The target is a YlxR domain-containing protein from Mollicutes, or possibly one domain of it: MMKMKKILKKTNTKIYMIKNNLRKDVVSKEMLDKSALIRVVLNKNNEIFIDLTYKADGRGVYVKNDLNSVKIAKQKNLLSRGLKTKVDLSIYDELEKLFNEQN

The starting binder is a nanobody: QVQLQESGGGLVQPGGSLRLSCAASGFTFSSSYMYWVRQAPEKGLEWVSTINSDGSRTYYKDSVKGRFTVSRDNAKNTLYLQMNSLKPEDAAQYYCARYQIGGEPTLYRGQGTQVTVSS

A model of the two together, with the target as the first chain:
Amino acid sequence: MMKMKKILKKTNTKIYMIKNNLRKDVVSKEMLDKSALIRVVLNKNNEIFIDLTYKADGRGVYVKNDLNSVKIAKQKNLLSRGLKTKVDLSIYDELEKLFNEQN
Amino acid sequence: QVQLQESGGGLVQPGGSLRLSCAASGFTFSSSYMYWVRQAPEKGLEWVSTINSDGSRTYYKDSVKGRFTVSRDNAKNTLYLQMNSLKPEDAAQYYCARYQIGGEPTLYRGQGTQVTVSS
């Protein structure tokens, strides 16, 4: 089901709802809506980075959008398994930083 | 409220340069990943670049790598995109974007700024 939600604030900013698309959470192995997941992408230049647009070029692995899931992924190095490559621990530190953002 | 305002677009010839700016407010800019995305009239939204919170890591769509440079000034809450060697295929409406996680995930972008590349 596609859900549209507008936050009626200042006129120059638009809000987008992410359409339902199921992806596997690397931690739980469950198929979850993409909007509930953080994408980590491996591009053709062997760069590994967080992709919250879901549109960056490359192979993606997904972890549930909560701090406990990120901590479990770090502990078991699950991004390395999912991306089938060696993963620098710094990506997990970047993932954890996402939860320190205040609004 | 989150506000994003893009500026700096315009008309340039192929091979020309433009510098886009995005003024941000209403959230902790210095803790946020920021994105440039673009949309041409007949195409969907396309990812262009990603920059992490302190600017130490930047990533680019293959077709713009080497020509575009994303940067940020966290003291001024401003995101930049330096676009060099512009090609007709770069013509699009350019948006800066912020993705909020936690709770219900939400993608924010401004109204955008138009980049037109023609002789």

Numbering runs sequentially along each chain and follows no antibody scheme. At the outset, the nanobody covers the target's strand and loop from E47 to D57, including the hydrophobic F49, I50 and L52. It also meets a helix bearing E94, L98 and F99, the tail beyond it, and a stretch from K10 to I18. All structures and outcomes here are computed, not measured.

## Step 1: E104G

Binder E104, in CDR3, rests against target M17. Is E104G predicted to help binding, hinder it, or neither?

Result: Neither, really, so the starting design remains the current lead. The nanobody shifts, and the glycine only grazes target S35 and N65. The M17 contact appears dispensable.

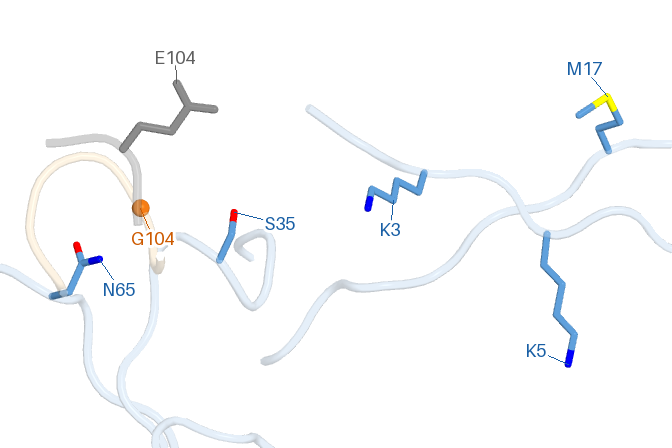
E104G is shown with the old side chain in gray, the new residue in orange, and target K3, K5, M17, S35 and N65 in blue. Only one of the repeated predictions is pictured each time, with dashes for its possible hydrogen bonds; the text goes by what most predictions agree on, which may be fewer bonds.

## Step 2: R98Y

Binder R98, in CDR3, forms a salt bridge with target E101. Does R98Y improve the modelled fit?

Result: No, predicted binding is about the same, and R98 stays. Tyrosine finds no lasting partner, though new contacts elsewhere, with target F49 and S35, may offset the lost bridge.

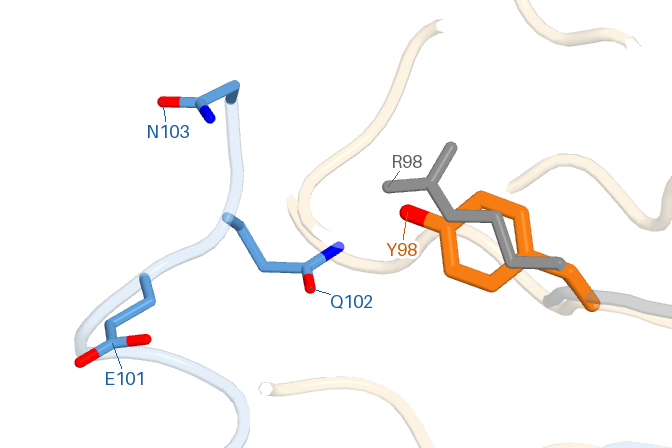
R98Y is shown with target E101, Q102 and N103.

## Step 3: S31R

Binder S31, in CDR1, lies against target E101. Should we expect S31R to change binding or leave it intact?

Result: Leave it essentially intact in the prediction, so S31 stays. Arginine touches the same glutamate without forming a salt bridge: neighbouring opposite charges need not pair.

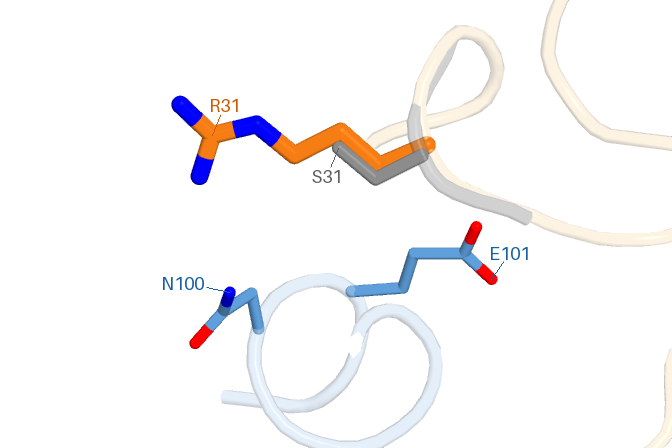
S31R is shown with target N100 and E101.

## Step 4: Y59W

Binder Y59, in CDR2, sits on E47 and F49 of the target strand. Does Y59W strengthen or weaken the predicted complex?

Result: It weakens it. Tryptophan keeps both partners, but binder Y99 loses its hold on target Y54. The larger ring may disturb how the nanobody sits.

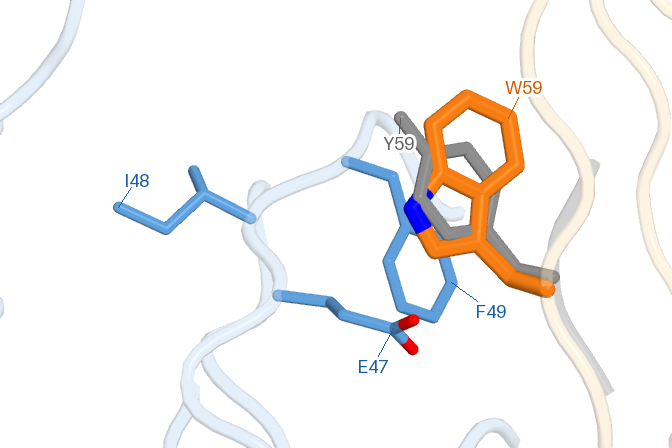
Y59W is shown with target E47, I48 and F49.

## Step 5: Y59I

Y59I puts a branched aliphatic side chain where tyrosine meets target E47 and F49. Is that a predicted help or hindrance?

Result: A hindrance. Isoleucine reaches both residues, while contacts elsewhere rearrange. It probably substitutes poorly for a flat ring against target F49.

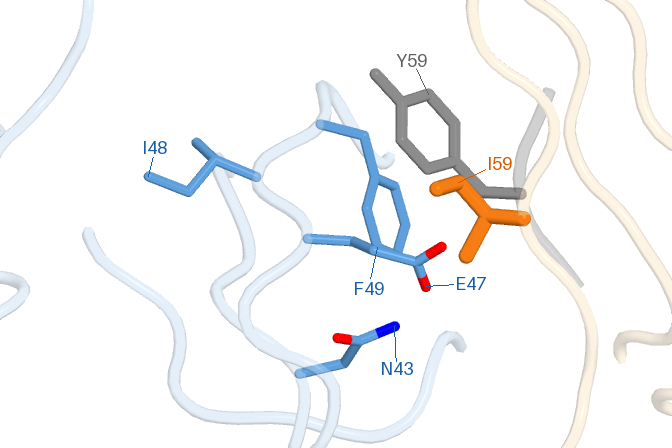
Y59I is shown with target N43, E47, I48 and F49.

## Step 6: T50L

Binder T50, in CDR2, just brushes target F49 and I50. Does T50L improve complementarity?

Result: No, predicted binding worsens. Leucine does settle against target F49, but the nanobody moves and loses contacts with target N12, T13 and I18. There may be too little room for the extra bulk.

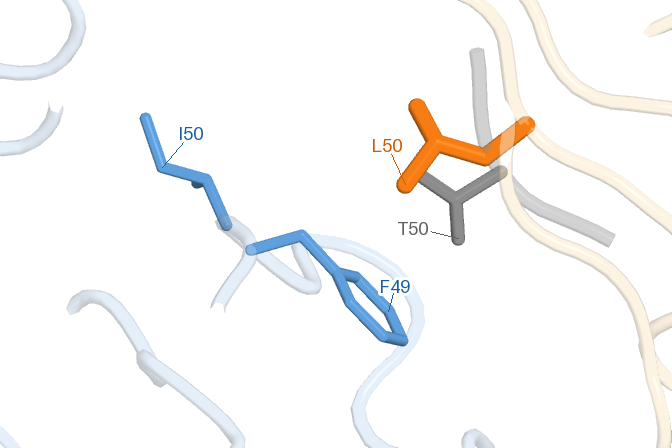
T50L is shown with target F49 and I50.

## Step 7: S31K

S31K replaces the binder serine that touches target E101. Should we expect binding to change?

Result: No, the prediction is much the same, and serine stays. Lysine only skims target N100 and E101. Neither positive residue forms a salt bridge from here, which may be why neither helps.

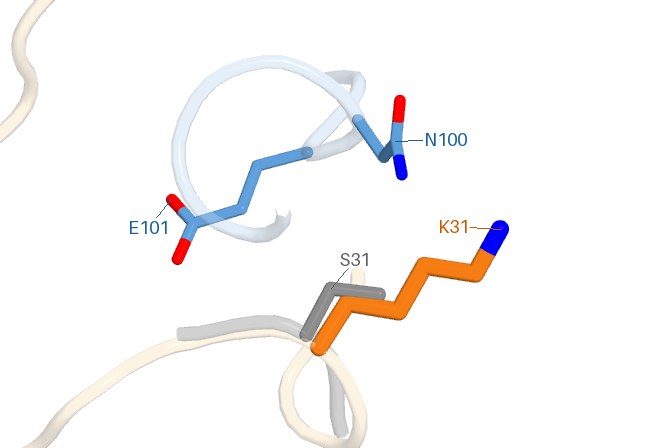
S31K is shown with target N100 and E101.

## Step 8: S53R

Binder S53, in CDR2, has no consistent contact with the target. Does S53R strengthen or weaken the modelled complex?

Result: It strengthens it, and this design becomes the current lead. Arginine forms salt bridges with target E94 and E101 and lies along K97. Its length probably brings positive charge to acidic groups that serine cannot reach, outweighing lost contacts with target N12, T13 and I18.

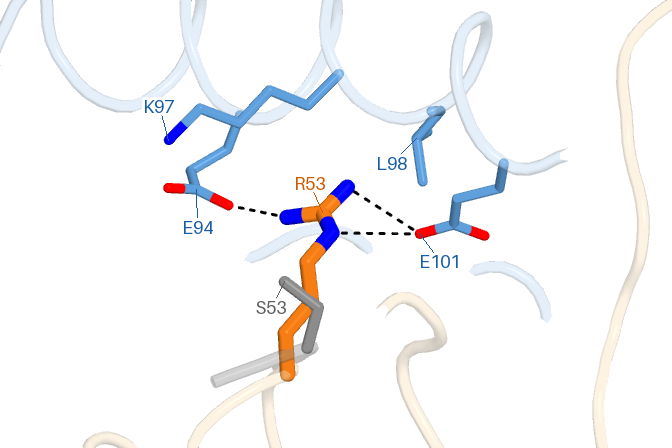
S53R is shown with target E94, K97, L98 and E101.

## Step 9: R57T

Binder R57, also in CDR2, lacks a steady partner on the target. Is R57T a help, a hindrance, or neither?

Result: A large hindrance to predicted binding. Threonine has no steady partner either, so the contacts do not explain the loss.

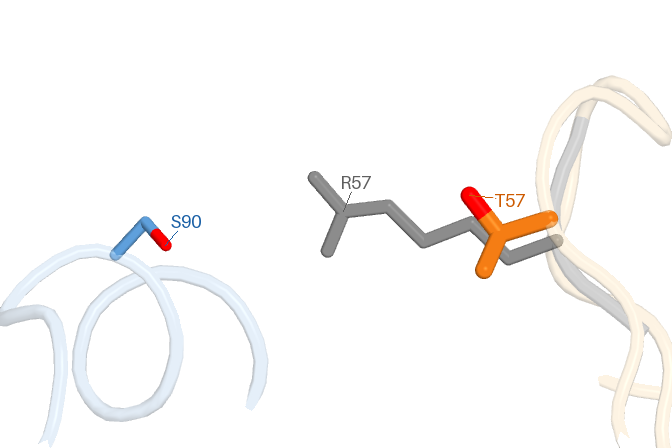
R57T is shown with target S90.

## Step 10: Y59L

Binder Y59 still covers target E47 and F49. Does Y59L improve the fit?

Result: No, predicted binding is far worse, and the nanobody can no longer be placed reliably on the target. Losing the ring may contribute, but there are no trustworthy contacts to explain so steep a fall.

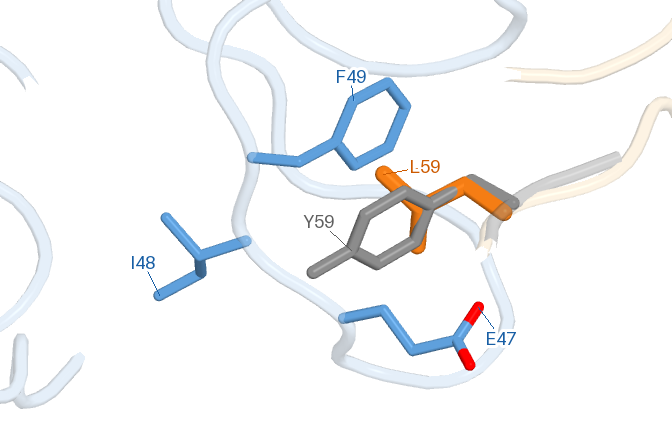
Y59L is shown with target E47, I48 and F49.

## Step 11: Y59V

Y59V shortens the binder side chain resting on target E47 and F49. Should we expect binding to stay intact or change?

Result: Change, for the worse in the prediction. Valine retains both partners, while binder I101 loses touch with target N65. Since larger and smaller replacements all fare worse, tyrosine's particular shape, and perhaps its hydroxyl, seems to matter.

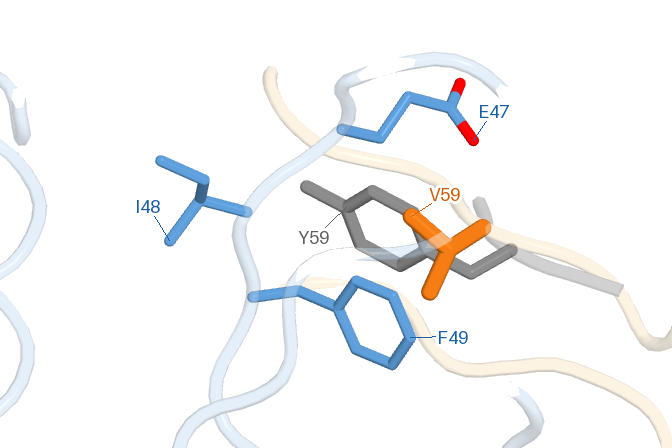
Y59V is shown with target E47, I48 and F49.

## Step 12: Q100R

Binder Q100, in CDR3, scarcely reaches N103, the target's C-terminal residue. Does Q100R strengthen or weaken the computed complex?

Result: It strengthens it, and Q100R joins S53R in the current lead. Arginine lies against target N103, which also gains a hydrogen bond from the backbone of binder G26. The longer side chain may help secure the target's tail.

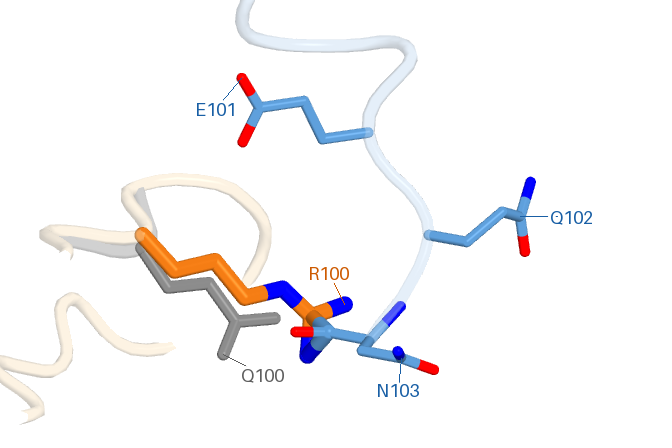
Q100R is shown with target E101, Q102 and N103.

## Step 13: Y108L

Binder Y108, in CDR3, touches target T13 and I15 in the starting design but has no stable contact in the current lead. Does Y108L help or hinder?

Result: It hinders predicted binding. Leucine also lacks a partner, and the nanobody shifts. Direct contacts offer no explanation, though tyrosine might support the loop's shape.

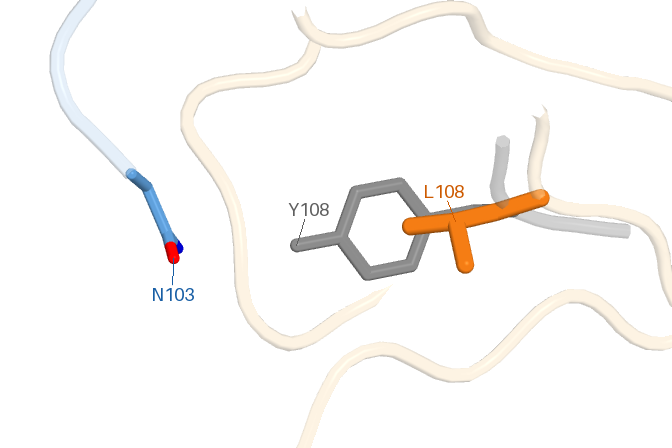
Y108L is shown with target N103.

## Step 14: P105I

Binder P105, in CDR3, makes only glancing contact with target S35 and N65. Does P105I improve complementarity?

Result: Yes, predicted binding improves, and the current lead takes on P105I. In a shifted pose, isoleucine nestles against target I38 and L52, and its backbone hydrogen-bonds to that of target S35. Unlike proline, it has a backbone NH to donate, and its side chain suits a hydrophobic patch. These gains probably outweigh the losses, which include binder G26's bond to target N103.

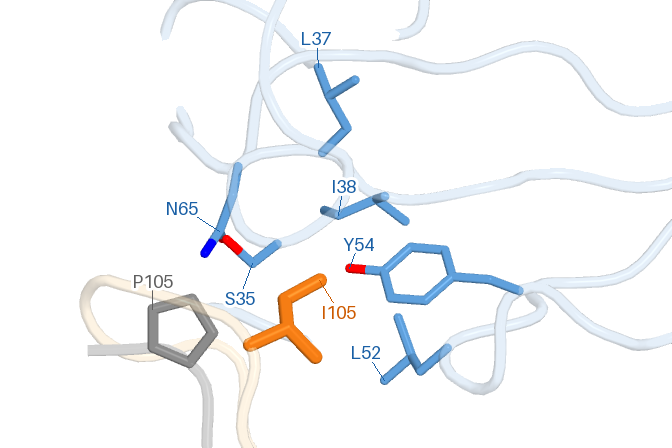
P105I is shown, with the old binder laid onto the new pose, beside target S35, L37, I38, L52, Y54 and N65.

## Step 15: Y33F

Binder Y33, in CDR1, hydrogen-bonds to target E94. Should we expect Y33F to leave binding intact?

Result: No, predicted binding changes for the worse. Phenylalanine merely brushes target E94 and E101. Only a hydroxyl is removed, so its hydrogen bond is the likely missing piece.

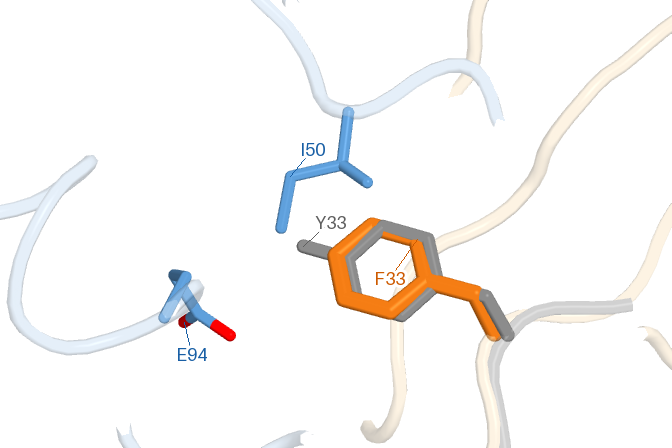
Y33F is shown with target I50 and E94.

## Step 16: R100Q

Binder R100 now both rests on and hydrogen-bonds to target N103. Does the reversal R100Q strengthen or weaken the predicted complex?

Result: It weakens it, so R100 stays. Glutamine lets go of target N103 and hardly reaches Q102, suggesting that arginine's length still matters in the new pose.

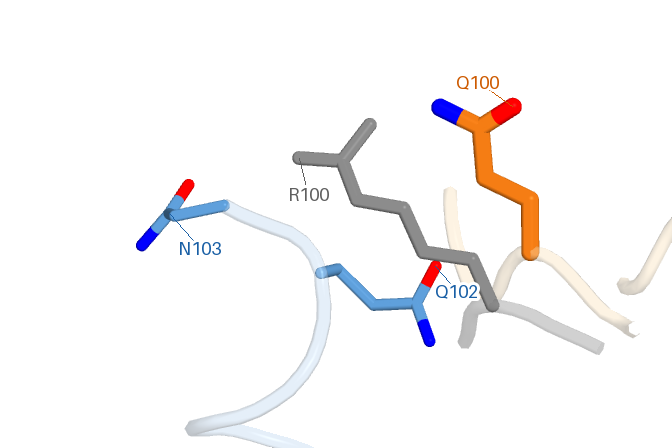
R100Q is shown with target Q102 and N103.

## Step 17: Y35L

Binder Y35, in CDR1, hydrogen-bonds to the backbone of target L52 and leans on T53. Is Y35L a predicted help or hindrance?

Result: A hindrance. Leucine only grazes target T53, and the nanobody shifts, parting binder I101 from target L52. The position seems to need tyrosine's reach and hydroxyl, though this replacement cannot separate the two.

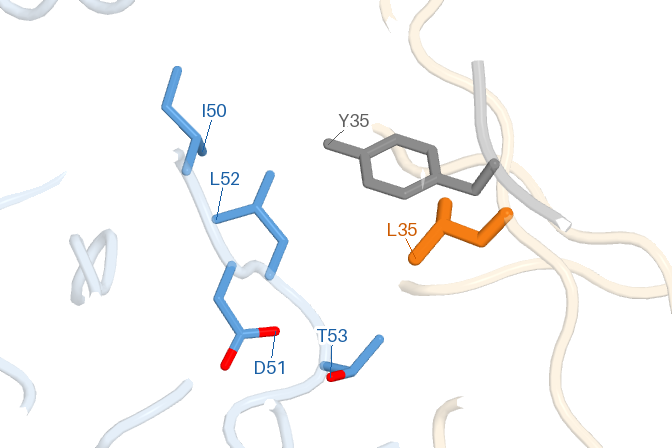
Y35L is shown with target I50, D51, L52 and T53.

## Step 18: G26K

Binder G26, in CDR1, now has only faint contact with target N103. Does G26K improve the fit?

Result: No, predicted binding is about unchanged, and glycine stays. Lysine finds no lasting partner, probably because it lies at the rim of the interface.

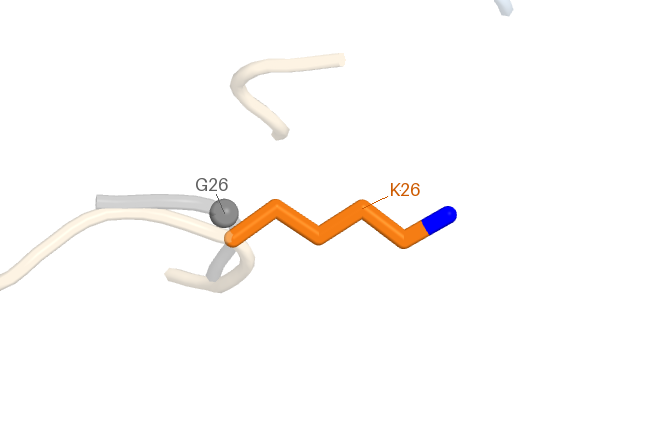
G26K is shown with the old binder laid onto the new pose and no target residue near enough to draw.

## Step 19: I101F

Binder I101, in CDR3, sits among target L52, L98 and F99, with its backbone hydrogen-bonded to target N65. Should we expect I101F to change binding?

Result: Yes, for the worse in the prediction. Phenylalanine touches target I38, N65, L98 and F99 but gives up L52 and the hydrogen bond. The rigid ring probably fits this patch less well than a branched chain.

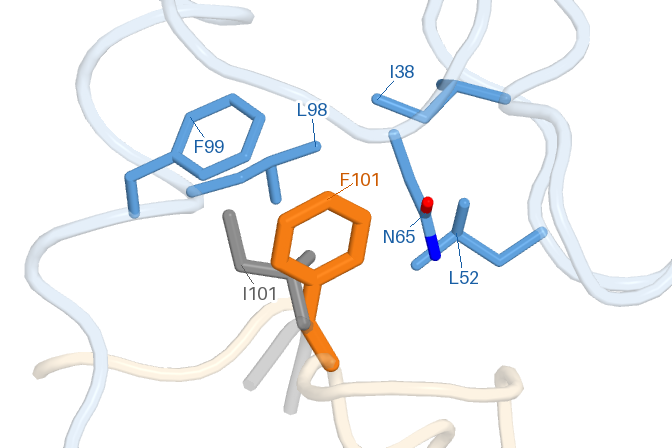
I101F is shown with target I38, L52, N65, L98 and F99.

## The resulting design

The best design carries S53R, Q100R and P105I: QVQLQESGGGLVQPGGSLRLSCAASGFTFSSSYMYWVRQAPEKGLEWVSTINRDGSRTYYKDSVKGRFTVSRDNAKNTLYLQMNSLKPEDAAQYYCARYRIGGEITLYRGQGTQVTVSS

It is predicted to bind far better than the starting nanobody, and its interface is modelled with confidence.

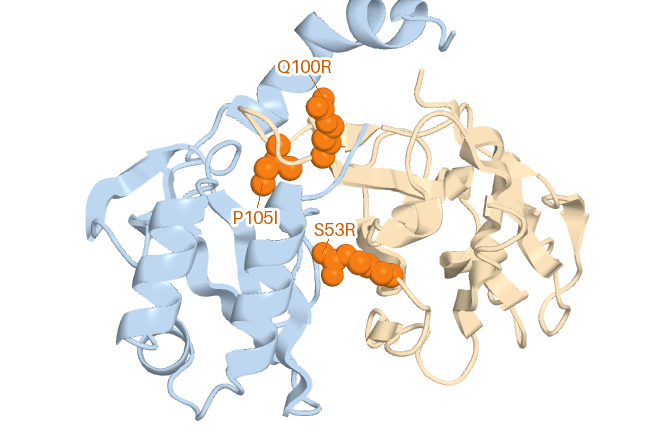
The whole final complex is shown with the target in pale blue, the binder in pale orange, and side chains that differ from the start as orange spheres.

The predictions favor a hydrophobic centre built from branched side chains, with binder I101 against target L52, L98 and F99, and binder I105 against target I38 and L52. Binder Y99 adds a ring beside target L52 and T53, while binder W47 and Y59 cover target F49.

Around that centre, they favor polar groups that reach a partner. Binder R53 and Y33 engage target E94, binder Y35 bonds to the backbone of target L52, and binder R100 holds target N103. Binder K61 and D62 form salt bridges with target D57 and K44, respectively, although no step tests them.

The predictions argue against enlarging binder T50 to leucine or I101 to phenylalanine, removing the hydrogen-bonding tyrosines at 33 and 35, or trading Y59 for tryptophan or an aliphatic residue. Added positive charge at binder positions 26 and 31 brings no expected gain. They also favor keeping binder R57 and Y108, a reminder that a residue without a steady target contact is not necessarily free to change.